# Antibody Fv variants against a cytochrome c oxidase subunit

An arginine on a helix of the target, a vertebrate cytochrome c oxidase subunit, marked the binding site, where it met both acidic and hydrophobic side chains of an antibody Fv. All structures were predicted, and the binding outcomes were computed from their interfaces rather than measured.

Target sequence: MAEDIKAKLENYRTAPFDARFPNQNQTRNCWSNYLDYHRCQKALDAKGVDNTPCDWYKRVYKSLCPMSWIEKWDDQREAGTFPGKI

Starting Fv: VH: QVQLVESGGGVVRPGRSLRLSCAASGFTLGQYDMNWVRQAPGKGLEWVAYIVSKFGITYYRDSVKGRFTISRDDSKNTLYLQMNSLRTEDTAVYYCARAEIEENDGGVPSEIMDVWGLGTTVTVSS VL: DIVMTQSPLSLSVTPGEPASISCRSSQSVVNTDGNSFLDWYLQKPGHSPQLLIYLASNRYSGVPDRFSGSGSGTEYTLKISRVEAEDVGVYYCMQNLESRDTFGQGTKLEIK

The predicted pose of the binder on its target:
């Protein structure tokens, strides 16, 4: 079970361009990777396994997202007002 | 053309089970978050369940938690809702809906339900 | 859960006249950066719902410009500047600020 999740994460390494977000897509790609990082952490923590494989999503969103958005979203998550489903 | 088609509804007695299916065409279902939304006869819309595109994360309304299970089979491009211990208050038309990301002029993202199925009817009665 | 309350629950409108539908939430649906996470859907008779407005005021692709949304905090309004026969159906507001989306009870719009 935990090994299956790690294997899936290794296989989910993707090309930098995400075809689901073709137009002015930096915002959507930024947001999707921000969500995926926190979703990955939640899933691996629930399984009781090492969550460091999720860090790939963090490196991606740090490269794509404005720092001010990351800080705002981190604050919103702590306050319980973040709009994304995690 | 993007399309969702539900099936598996029917008439059952309280305490029984049904499994709803939602077949997706024109897109890869596993790349999107998905919803089930229901509508009781003569009533409004009520969100039921949500499945995240990755990681097996699911969310349920409180009244169905523990009885309903949302899942998907990527090889069949199909979403499911397993409904156990059905009650008369579960009587409704059940829609599946695809979550998508939209943004306003300022680039603020929001999740919306952009593609809905036609619905399948579940009737729970004695 | 955030409770969404619509008014009126029903209205009849002469074709070509304006219509206005209100939606009130039990608590703010505005996030800390000032954006309102409030959508409007239309369910035409015999059809599944379709999105009209997202983030309180943004028209979804293909939605006619006679539809507009406004509001902030806990009070939101959908306006139709000139009602047409194809606009009949039930209108729902929905909040998606918190992870469990909630809908208003619906407003039925009919043609006189």

Numbering is sequential along each chain. Antibody residues are marked VH or VL, and unmarked residues belong to the target. In the starting model, the arginine, R39, formed salt bridges with VH D33 and VH E111 and lay against CDR-H2. CDR-H3 covered T27, R28 and W31, while VL reached K72, Q76 and the C-terminal loop.

Mutant 1. The binding prediction for VH G107N was a gain. Glycine at this CDR-H3 position had only grazed T27 and W69, whereas asparagine packed against both, probably filling space that glycine left empty. This mutant became the current lead.

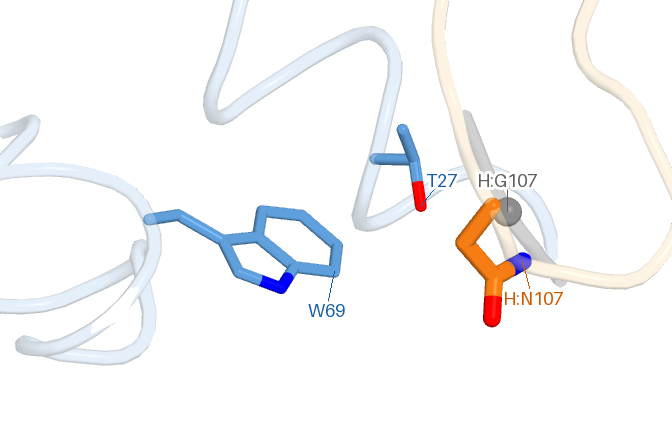
VH G107N beside target T27 and W69, with the old residue in gray, the new one in orange and target residues in blue. In every panel, a dashed line is a polar contact in that particular model; a bond that most other predictions lack is treated as absent in the text.

Mutant 2. With VH E103V/D105P/P109M, the Fv was expected to bind more tightly. Within CDR-H3, VH V103 gave up the glutamate's hydrogen bond to T27 but packed against both Q24 and T27. VH M109 added T27 to the proline's contacts with W31 and W73, and VH position 105 made no stable contact before or after. Elsewhere, VH Y59 settled against K85, VL D33 gained a hydrogen bond to Q76, and VH E111 lost its salt bridge to R39. The mutations could not be credited separately, and all three entered the current lead.

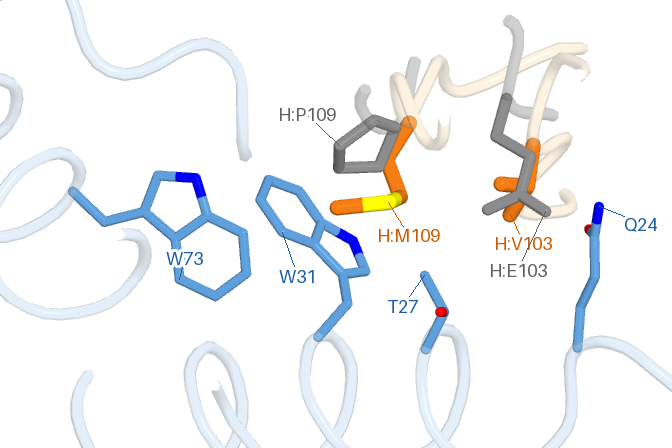
VH P109M and VH E103V with target Q24, T27, W31 and W73.

Mutant 3. Once VH K54M was introduced, the Fv was predicted to bind more loosely. The CDR-H2 lysine had formed a salt bridge with D36, and methionine instead lay against K8 and Y57. VH F55 gained contact with I5 and VH I101 with R28, while VL S99 left K85. The added packing apparently did not repay the lost charge pair, and lysine was retained.

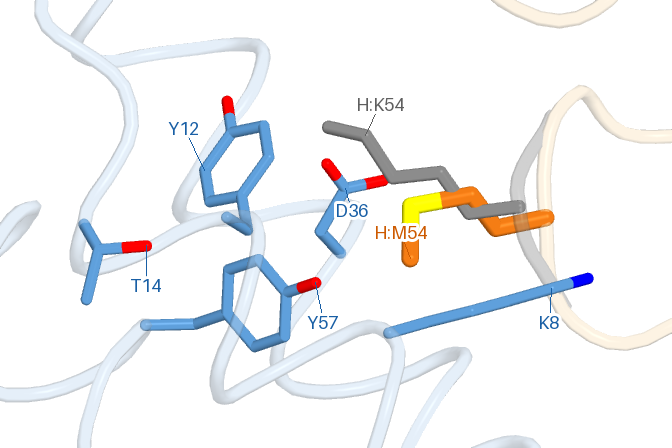
VH K54M with target K8, Y12, T14, D36 and Y57.

Mutant 4. The computed call for VH M109P was a gain. Restoring proline kept the packing against T27 and W31 but gave up W73. Nearby, VH N104 gained a backbone hydrogen bond to Q24, and VH N107 formed hydrogen bonds to T27 and the P22 backbone. The more compact residue may have let CDR-H3 seat more closely. This became the current lead, implying that the benefit in mutant 2 came from VH E103V/D105P.

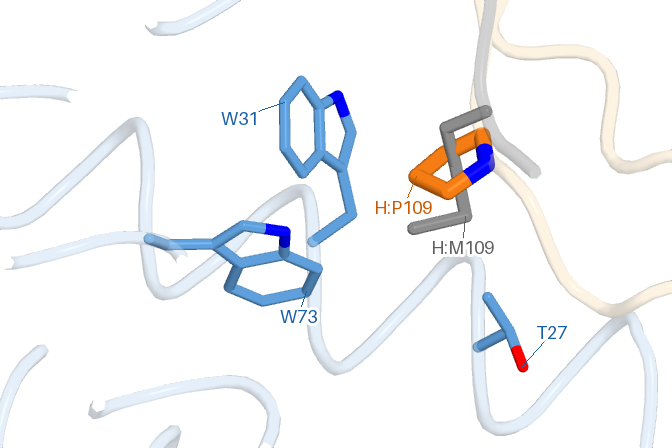
VH M109P with target T27, W31 and W73.

Mutant 5. With VH E111D, the Fv was expected to bind about as tightly as the current lead. The CDR-H3 glutamate by now only brushed R39 and K85, and the shorter aspartate brushed K85 alone, while VH I101 gained packing against S32. Shortening such a loosely engaged acid apparently cost little. The mutation was not kept.

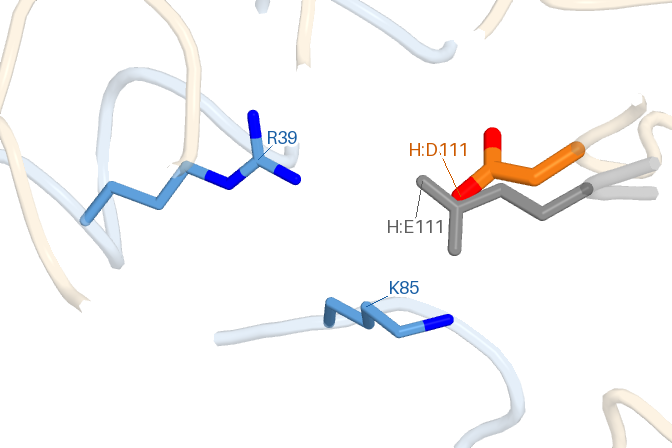
VH E111D with target R39 and K85.

Mutant 6. Once VH Y50F/F55P/Y59R was introduced into CDR-H2, predicted binding was far weaker. VH F55 had nestled among D36, R39, C40, A43 and Y57. Both VH tyrosines had packed against K85, with VH Y59 also hydrogen-bonding to the I86 backbone. The mutant docked differently: VH P55 had no stable contact, VH F50 grazed N23, and VH R59 grazed F21 and N23. Losing the ring of VH F55 was a plausible cause, but its effect was not isolated. The current lead stood.

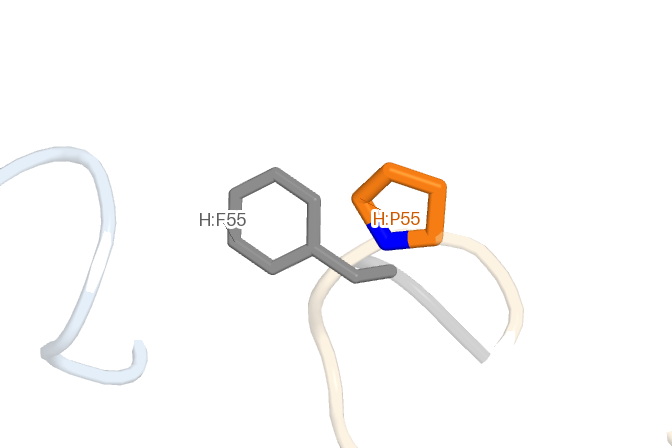
VH F55P, with the previous Fv laid onto the new pose and no target residue near enough to draw.

Mutant 7. The binding prediction for VH I57Y was essentially no change. The CDR-H2 isoleucine had rested against R39 and K42. Tyrosine kept these contacts, added A43 and hydrogen-bonded to the backbones of K42 and A43, while VH K54 gained packing against D36. The richer contacts did not explain the neutral result, and isoleucine stayed.

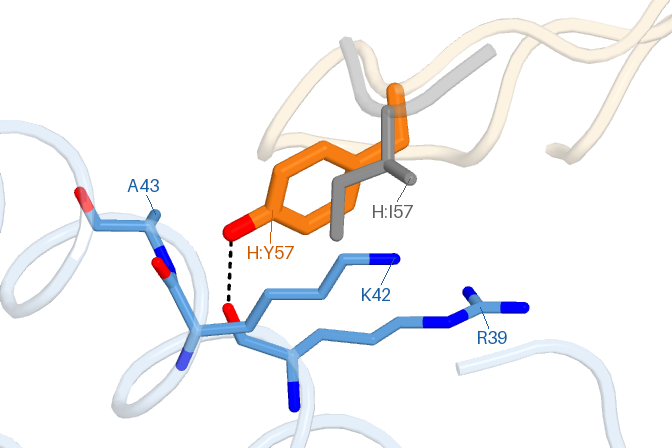
VH I57Y with target R39, K42 and A43.

Mutant 8. With VH S53Q/I57Y and VL S99Y, the Fv was expected to bind much less tightly. In CDR-H2, VH Q53 skimmed D36 and R39 as serine had, and VH Y57 added I86 to the packing against R39 and K42. In CDR-L3, VL Y99 lay against K85, like the serine before it. These contacts did not account for the loss. Since VH I57Y alone was neutral, bulk at either serine position, or the combination, was the likelier cause. None of the mutations was kept.

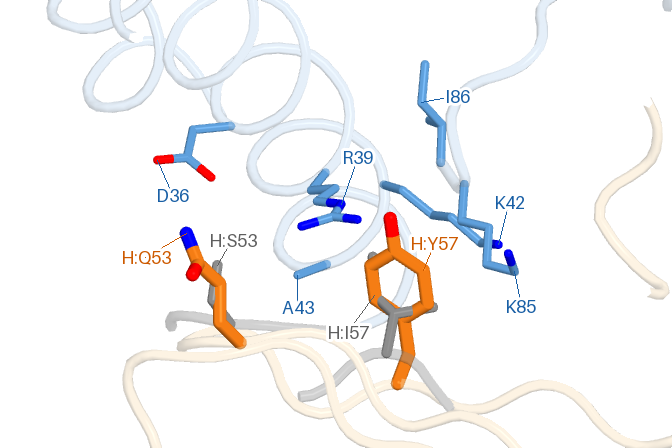
VH I57Y and VH S53Q with target D36, R39, K42, A43, K85 and I86.

Mutant 9. Once VH P109V was in place, the modelled Fv bound about as before. Valine retained the packing against W31 but not T27, and VH E102 gained a salt bridge to R28. Together with mutant 4, this suggested that compactness mattered more here than the proline ring itself. The current lead kept proline.

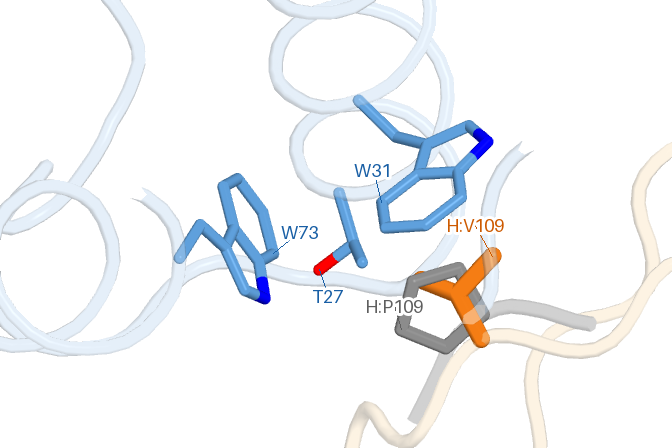
VH P109V with target T27, W31 and W73.

Mutant 10. The computed call for VH K54H/N107T with VL T32E was a large loss. VH H54 made only glancing contact with K8 and D36 in place of the salt bridge. VH T107 lost the asparagine's hold on P22, T27 and W69, and the bond from VH N104 to Q24 also disappeared. In CDR-L1, VL E32 hydrogen-bonded to T81, whereas threonine had packed there and bonded to Q76. Polar contacts lost across the site probably acted together, and the mutant was set aside.

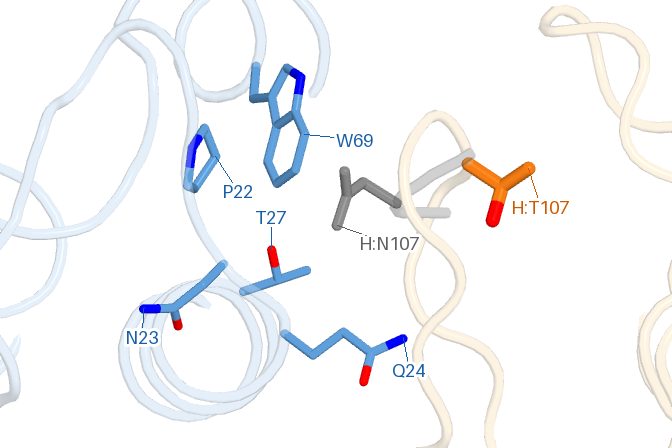
VH N107T with target P22, N23, Q24, T27 and W69.

Mutant 11. With VH N104W, the Fv was expected to bind less tightly. The backbone hydrogen bond to Q24 disappeared, tryptophan found no lasting partner, and VH N107 lost its bond to the P22 backbone. The large ring may have shifted this stretch of CDR-H3 without offering any packing in return. Asparagine was retained.

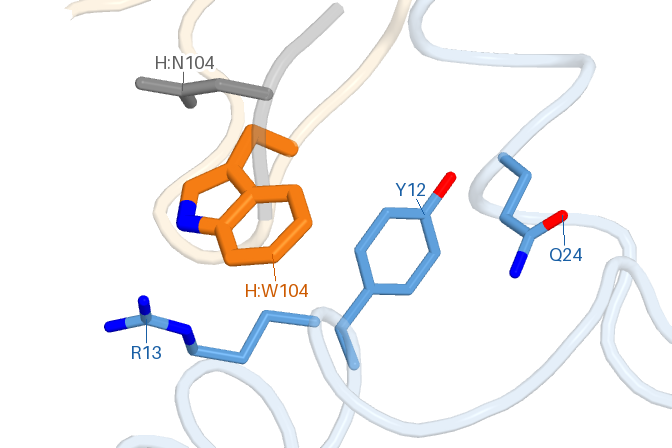
VH N104W with target Y12, R13 and Q24.

Mutant 12. Once VH V103F was introduced, predicted binding stayed about the same. Valine had packed against Q24, T27 and R28 and made a backbone hydrogen bond to Q24. Phenylalanine kept T27 and R28 but left Q24 for W31, and the hydrogen bonds from VH N104 and VH N107 to the target were lost. Aromatic packing may have offset the missing polar contacts. The current lead kept valine.

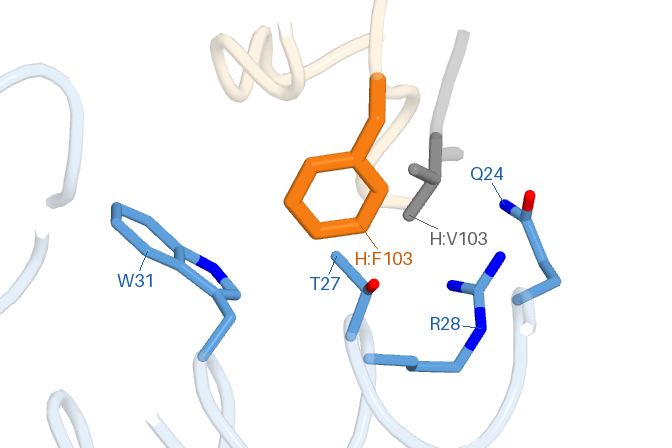
VH V103F with target Q24, T27, R28 and W31.

Mutant 13. The binding prediction for VH F55Y was a loss. Tyrosine still packed against R39, C40 and Y57 and added a hydrogen bond to target Y57, but lost D36 and A43. Accommodating the hydroxyl probably drew the ring out of a snug, partly nonpolar seat. Phenylalanine was retained.

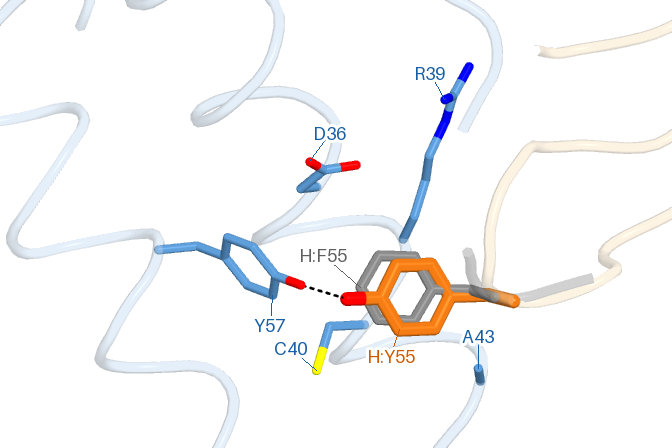
VH F55Y with target D36, R39, C40, A43 and Y57.

Mutant 14. With VH Y50Q/V52Y/V103H, the Fv was expected to bind far less tightly. In the current lead, VH Y50 lay against K85, VH V52 against R39, and VH V103 against Q24, T27 and R28. The mutant could not be placed reliably on the target, so no new contacts were available to explain the result. Crowding near R39 or added polarity at packing positions may have contributed. The mutations were dropped.

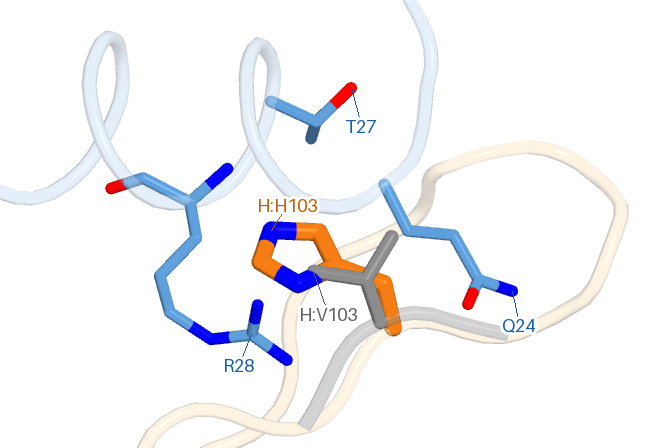
VH V103H, with the mutant laid onto the earlier pose beside target Q24, T27 and R28.

Mutant 15. Once VH I57T/Y59L/E111R was in place, the Fv was predicted to bind much as before. VH T57 kept K42 but lost R39, and VH L59 only brushed K85, without the tyrosine's bond to I86. VH R111 packed against K85, which glutamate had merely grazed, bringing like charges together. A new hydrogen bond from VH S53 to R39 may have compensated, although the contacts did not fully explain this tolerance. The current lead was unchanged.

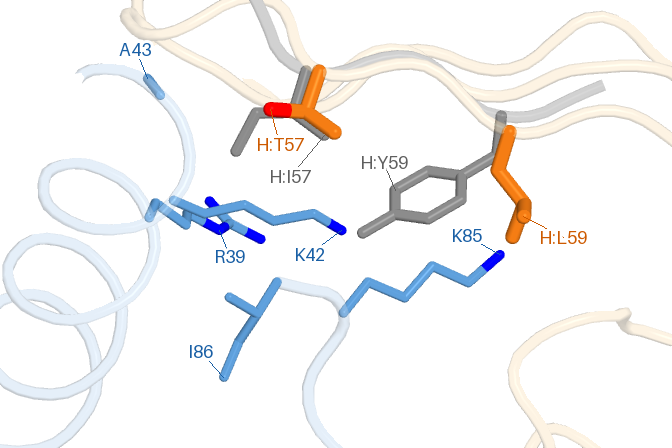
VH I57T and VH Y59L with target R39, K42, A43, K85 and I86.

The best design overall was mutant 4, which differed from the start by VH E103V/D105P/G107N. Its predicted binding was far better than that of the starting Fv, and its interface was modelled with moderate confidence.

Final Fv: VH: QVQLVESGGGVVRPGRSLRLSCAASGFTLGQYDMNWVRQAPGKGLEWVAYIVSKFGITYYRDSVKGRFTISRDDSKNTLYLQMNSLRTEDTAVYYCARAEIEVNPGNVPSEIMDVWGLGTTVTVSS VL: DIVMTQSPLSLSVTPGEPASISCRSSQSVVNTDGNSFLDWYLQKPGHSPQLLIYLASNRYSGVPDRFSGSGSGTEYTLKISRVEAEDVGVYYCMQNLESRDTFGQGTKLEIK

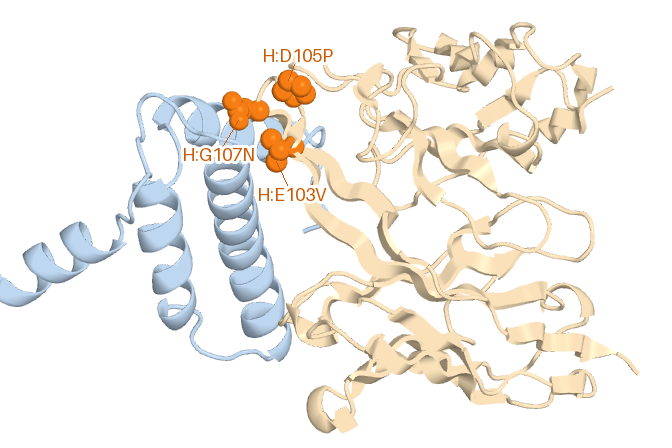
The final complex, with the target in pale blue, the Fv in pale orange and side chains that differ from the start as orange spheres.

In CDR-H2, the predictions favored phenylalanine at VH 55, seated among D36, R39, C40, A43 and Y57, and a positive charge at VH 54 to pair with D36. In CDR-H3, they favored a hydrophobic residue at VH 103 against T27 and R28, tested only alongside VH P105. They also favored asparagines at VH 104 and VH 107 near P22, Q24 and T27, and a compact proline or valine at VH 109 against W31. Salt bridges from VH D33 to R39, VL D33 to K72 and VL D101 to K85 were present in the final model, but these acids were never varied. VH 57 and VH 111 tolerated change. The predictions argued against methionine at VH 54 or VH 109, a ring hydroxyl at VH 55 and tryptophan at VH 104, and the largest losses all came from combined mutations that included CDR-H2.